# Fitting a minibinder to the PRC barrel of RimM

How can a small helical protein cover exposed hydrophobic side chains while satisfying the charges and backbone groups around them? That is the problem posed by this site on the PRC barrel domain of ribosome maturation factor RimM from Acidobacterium capsulatum.

Target sequence: DQDAAYISDLIGCDVWDEAAGQRVGIVQDVDRQASHVDLLVVDCENGQRAEIPFVKAFLVKLDTTGKRITMRLPEGL

Starting binder, 78 residues: MEEPTGEEFAEALADVLIKQYAKGAKDLEWFVTLFLQYLKDPPSLSDEEKKRLLKLYIEKIKERNPELVDVIMKVLNQ

Modelled complex:
Amino acid sequence: DQDAAYISDLIGCDVWDEAAGQRVGIVQDVDRQASHVDLLVVDCENGQRAEIPFVKAFLVKLDTTGKRITMRLPEGL
Amino acid sequence: MEEPTGEEFAEALADVLIKQYAKGAKDLEWFVTLFLQYLKDPPSLSDEEKKRLLKLYIEKIKERNPELVDVIMKVLNQ
């Protein structure tokens, strides 16, 4: 199943915020129930779970082999 | 991955705000800022398109959780 392989590539990835130069957290799940945009469910270092849109507008680099997603996000998460 | 339209993105970000509110998150303003940063940061969107997408975002929020409009207006007025 292409969707299962896609999701499995993303789960476990470390999410990095390029603008802040800080690690956000680790992808625990991909929420595909919302409309037209997949959401990364990220366990953040502050103990909260964030749902971050997985879209090119926020994406800097995707390295599923190295398990790292680099994104451009606002500070303060 | 397919890139959503501006309307699809506005709807998705409204859904994110609503979900965070339902979970009792305290940083709701950050999620509003996420959408507003998309509208400002290097899009080729015209001012008219930015206004239309902001209106759509607000209308979507107002339909589901009108109390959140105050949060949106607070961030806009900063």

All structures and outcomes here come from computational predictions, and none was measured. Each mutant carries several swaps in the binder and is compared with the parent, the best design up to that point.

## 1. F9L+L53V

Would F9L+L53V outcompete the starting design for the target?

Prediction: Yes, plausibly by a wide margin. It becomes the parent.

In helix 1, the binder's F9 lies against target P53, V55 and F58. The smaller L9 keeps only P53, while binder W30 gains contact with target I52. Binder position 53, in helix 3, makes no lasting target contact before or after. Leucine may let the helices settle differently, but the contacts do not explain so large a gain, and neither swap can claim it alone.

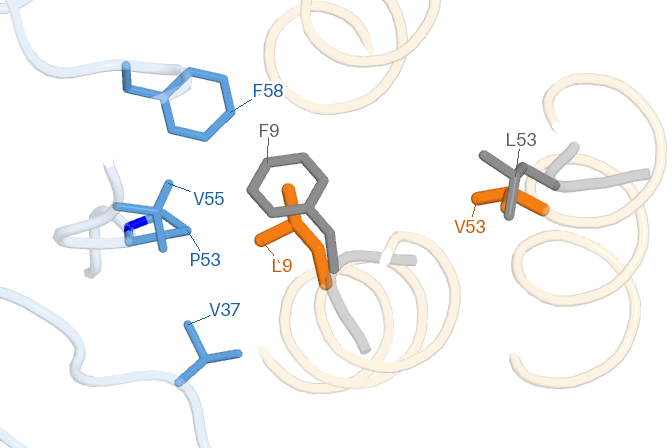
F9L+L53V, with old side chains in gray, new ones in orange, and target V37, P53, V55 and F58 in blue. In every panel, a dashed line is a polar contact in that particular model; the discussion ignores those that don't recur across predictions.

## 2. L9E+L34A

Would L9E+L34A hurt how this binder sticks to the target?

Prediction: Yes, it is expected to hurt badly. The parent stays.

Binder L9 covers target P53, and L34 in helix 2 covers target F58 and P74. The mutant cannot be placed reliably on the target, so its contacts are unknown. Putting a charge against this nonpolar surface while shortening another side chain probably undermines the hydrophobic center.

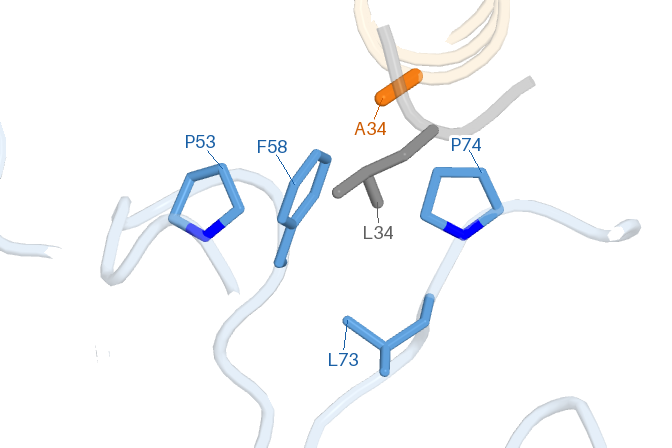
L34A beside target P53, F58, L73 and P74.

## 3. E2N+A25S+T33K

Is E2N+A25S+T33K a gain or a loss for binding?

Prediction: Seemingly a gain, and all three swaps carry forward.

Binder loop residue E2 has no stable partner, whereas N2 grazes the target around H36 and V55. Loop position 25 still only brushes target Q48, and K33 in helix 2 rests on target P74 as threonine does. Elsewhere, binder Q20 and D27 gain hydrogen bonds to target E51 and N46, respectively, although binder E3 loses one to the target's A57 backbone. The benefit may therefore be indirect.

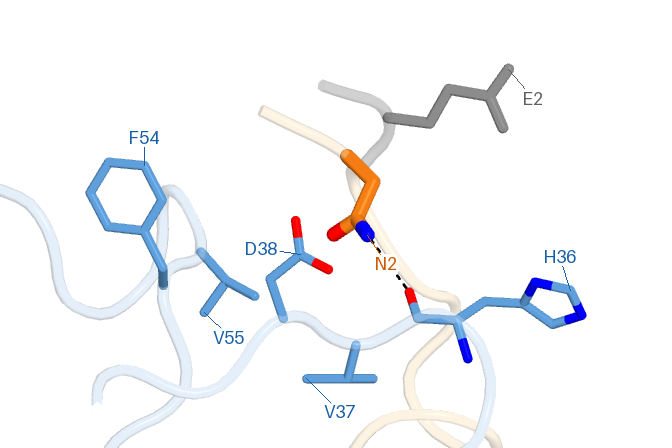
E2N beside target H36, V37, D38, F54 and V55.

## 4. K19R+D27N+D41L

Would K19R+D27N+D41L outcompete the parent?

Prediction: Plausibly not; they look evenly matched, and the parent stays.

R19 in helix 1 preserves lysine's salt bridge to target E51. In the binder's loops, position 27 trades a hydrogen bond with target N46 for one with the G76 backbone, and L41 newly reaches target F58 and R72. Binder M1 loses contact with target F54, V55 and K56, which may cancel the additions.

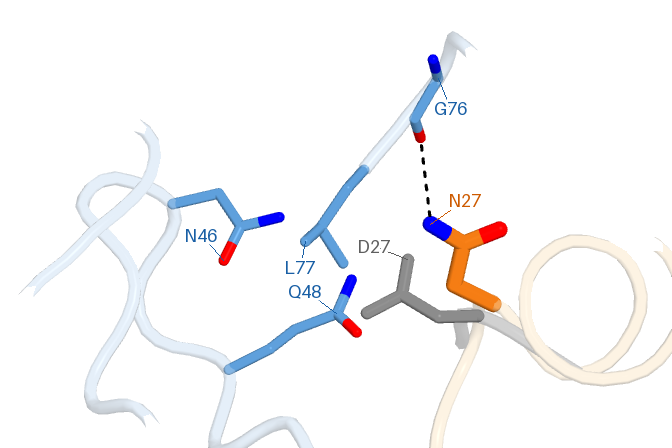
D27N beside target N46, Q48, G76 and L77.

## 5. K19R+D27N+F31Y

Would K19R+D27N+F31Y weaken the binder's hold?

Prediction: No, it should actually help slightly. This mutant becomes the parent.

R19 again pairs with target E51, and N27 stays against target L77 but gives up the bond to N46. In helix 2, F31 touches target A50, whereas Y31, with its added hydroxyl, hydrogen-bonds to the target's E51 backbone. Mutant 4 shares the other two swaps, so tyrosine is the likeliest contributor, though D41L there blurs the comparison.

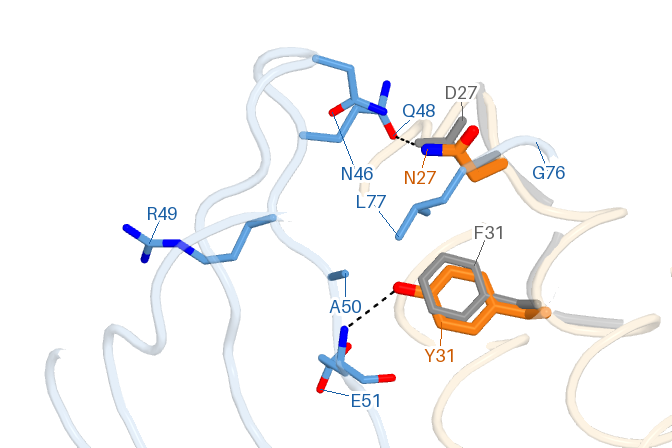
D27N+F31Y beside target residues including N46, A50, E51 and L77.

## 6. E3A+P4H+L34V

Does E3A+P4H+L34V amount to a gain or a loss for binding?

Prediction: Seemingly a loss, so the parent is kept.

In the binder's opening loop, A3 loses glutamate's hydrogen bond and packing with target K56. H4 bonds to the target's H36 backbone but leaves V55. V34 still meets target F58 and P74 and adds P53, which binder L9 no longer touches. A looser loop or valine's poorer fit to a helix could be responsible.

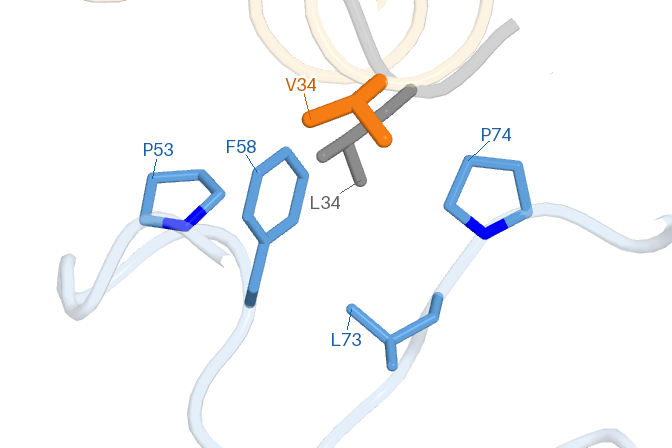
L34V beside target P53, F58, L73 and P74.

## 7. N2S+Q37A+D41L

Would N2S+Q37A+D41L beat the parent to the target?

Prediction: Plausibly not; the two look level. The parent stays.

The shorter S2 and A37, the latter in helix 2, forfeit hydrogen bonds to the target backbone at H36 and R72. L41 again lies against target F58 and R72. New nonpolar contact may offset the lost bonds, or these positions may simply matter little.

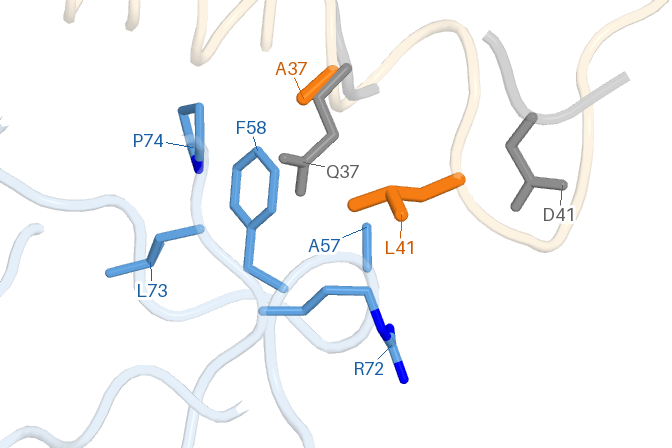
Q37A+D41L beside target A57, F58, R72, L73 and P74.

## 8. M1F+P4V

Would M1F+P4V hurt binding?

Prediction: No, it likely has no real effect, and it is not adopted.

F1 keeps methionine's contacts with target F54, V55, K56 and L59, adding packing and a backbone hydrogen bond with target Y6. V4 keeps proline's partners and adds target H36. Extra contacts at a potentially mobile chain end apparently need not improve a design.

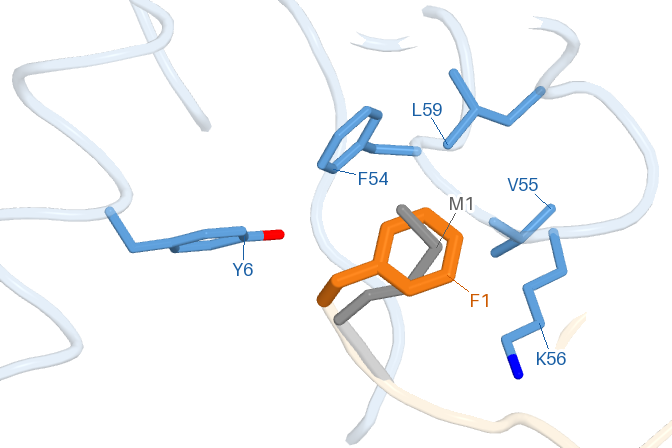
M1F beside target Y6, F54, V55, K56 and L59.

## 9. L13Y+K26H+N27E

Would you call L13Y+K26H+N27E a gain or a loss for binding?

Prediction: Seemingly a large loss. The parent stands.

Y13 in helix 1 stays on target P53 and adds a hydrogen bond to the E51 backbone. In the following loop, H26 loses a backbone bond to target Q48, and E27 shifts from target L77 to Q48. Binder M1 also loses much of its packing. The bulky tyrosine or the altered loop may displace the binder, at a cost that the new bond cannot repay.

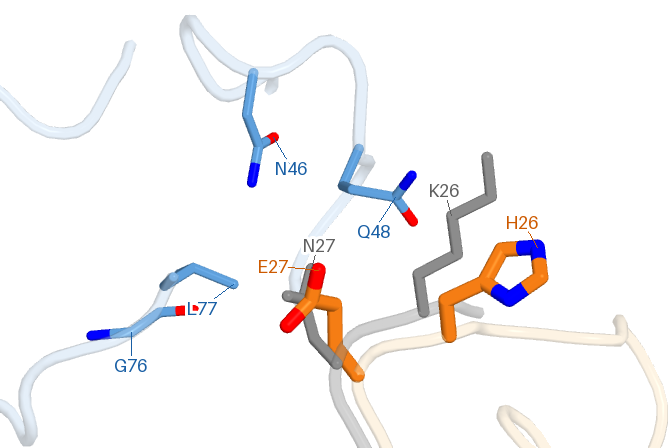
K26H+N27E beside target N46, Q48, G76 and L77.

## 10. N2T+E3A+Q37V

Would N2T+E3A+Q37V outcompete the parent?

Prediction: Probably not; neither appears to have the edge. The parent stays.

T2 bonds to the target backbone at D38 instead of H36, and A3 lets go of target K56. V37 replaces a hydrogen bond with packing against target F58, R72 and P74. E3A is tolerated in this company, so it may not explain the loss in mutant 6.

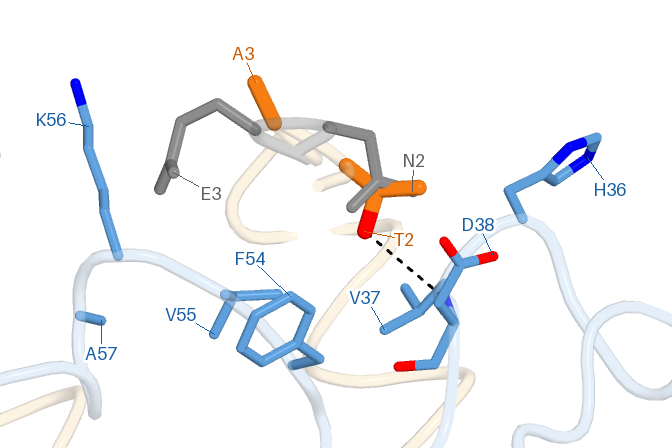
N2T+E3A beside target residues including H36, V37, D38 and K56.

## 11. N2S+L9F+Y21L

Would N2S+L9F+Y21L hurt how the binder sticks?

Prediction: No, little change is expected. The parent is retained.

Restored F9 spreads across target V37, P53, V55 and F58, while binder M1 loses target V55, K56 and L59. S2 drops the bond to target H36, and helix 1 position 21 remains without a regular partner. Phenylalanine is acceptable here, which cautions against reading mutant 1 as proof that position 9 must be smaller.

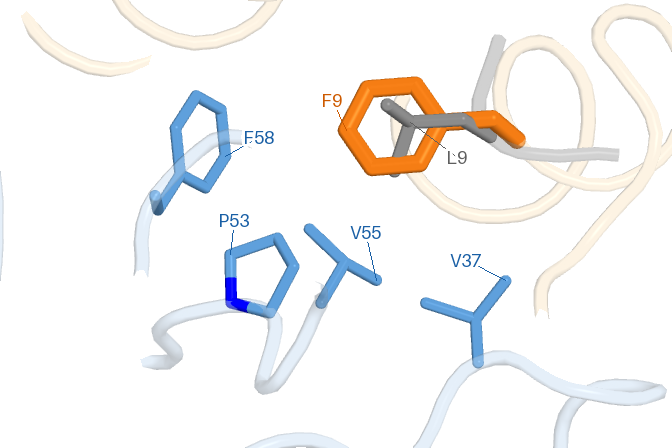
L9F beside target V37, P53, V55 and F58.

## 12. A12I+W30I

Is A12I+W30I a gain or a loss for binding, in your view?

Prediction: Seemingly a loss, and neither swap is kept.

W30 in helix 2 spans target I52, L73, P74, G76 and L77 and hydrogen-bonds to the P74 backbone. Isoleucine, which lacks the broad ring and its NH, loses that bond along with I52 and L73. In helix 1, I12 keeps target V37 and adds S35. Losing tryptophan is the likelier cause, though crowding at position 12 remains possible.

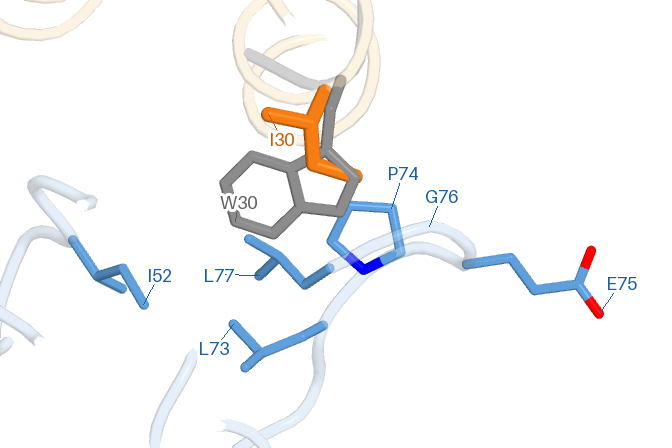
W30I beside target I52, L73, P74, E75, G76 and L77.

## 13. P4V+Q20M+S25T

Would P4V+Q20M+S25T win the target from the parent?

Prediction: Plausibly not; they look evenly matched. The parent stays.

Like proline, V4 covers target V37 and V55. M20 in helix 1 exchanges hydrogen bonds to target R49 and E51 for packing on E51, and T25 loses the bond to target Q48. Binder K23 gains a salt bridge with target E51, perhaps compensating.

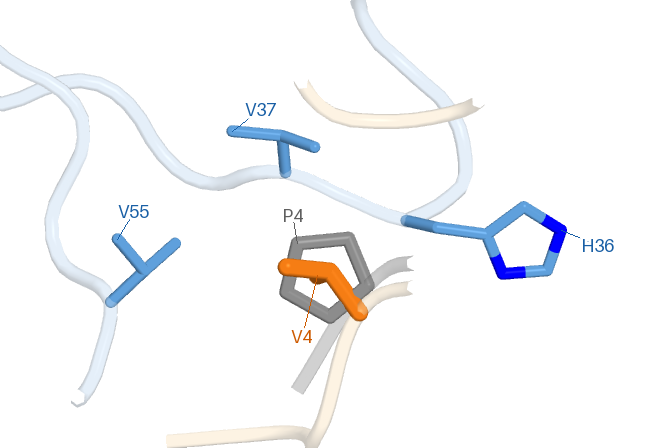
P4V beside target H36, V37 and V55.

## 14. Y31F+L34M

Would Y31F+L34M weaken binding?

Prediction: Yes, it is expected to hurt slightly. The parent is kept.

Without the hydroxyl, F31 loses the bond to the target's E51 backbone and returns to A50. M34 keeps target F58 and P74 and also reaches I52 and P53, while binder M1 sheds contacts. This fits a modest benefit from Y31, although methionine's flexibility could also carry a cost.

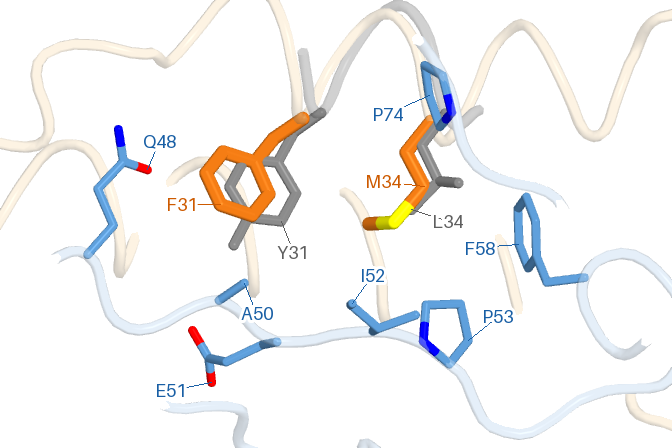
Y31F+L34M beside target residues including A50, E51, I52, P53, F58 and P74.

## 15. N2E+L34A+Q37E

Is N2E+L34A+Q37E a gain or a loss for binding?

Prediction: Seemingly a large loss. The parent stays.

A34 retains target F58 but no longer reaches P74. E37 loses the bond to the target's R72 backbone and brings a charge against nonpolar F58 and P74, while binder E2 still bonds to target H36. Both mutants containing L34A fare far worse, suggesting that this position needs bulk, but both also put glutamate near the hydrophobic patch.

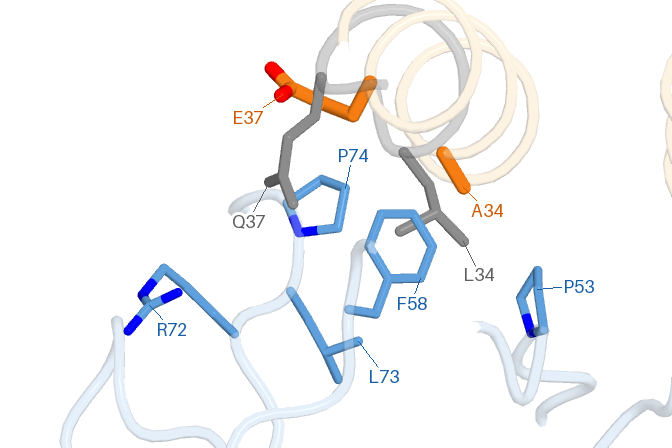
L34A+Q37E beside target P53, F58, R72, L73 and P74.

## What this target wants from a binder

The best design overall is mutant 5, which differs from the start by E2N+F9L+K19R+A25S+D27N+F31Y+T33K+L53V. It is predicted to bind far better than the start, with a confidently modelled interface.

Final sequence: MNEPTGEELAEALADVLIRQYAKGSKNLEWYVKLFLQYLKDPPSLSDEEKKRVLKLYIEKIKERNPELVDVIMKVLNQ

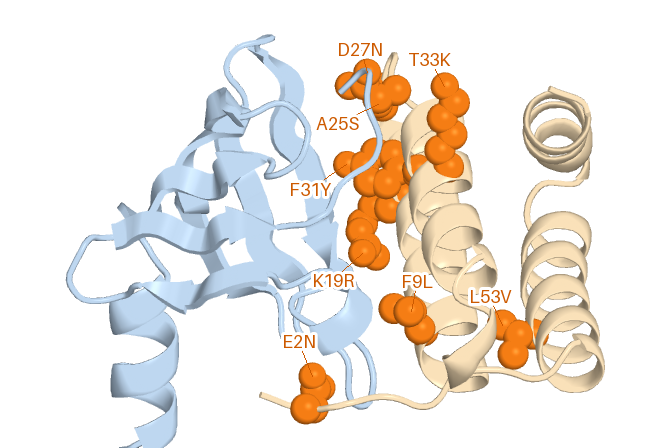
The final complex, with the target pale blue, the binder pale orange, and side chains that differ from the start as orange spheres.

The predictions favor a hydrophobic center, with binder W30 across target I52 and the L73 to L77 loop, L34 on target F58 and P74, and L9 and L13 on target P53. Phenylalanine also appears acceptable at position 9. Beside this center, they favor polar partners for target E51: a positive side chain at binder position 19 and, modestly, Y31 for its backbone.

Binder positions 1 to 4, 20, 25, 37 and 41 each tolerate some variation, and extra contacts there bring no dependable predicted gain. Because the swaps come in groups, what to avoid is an inference: shrinking W30 or L34, placing glutamate against the hydrophobic patch, and enlarging L13 while altering the loop at positions 26 and 27.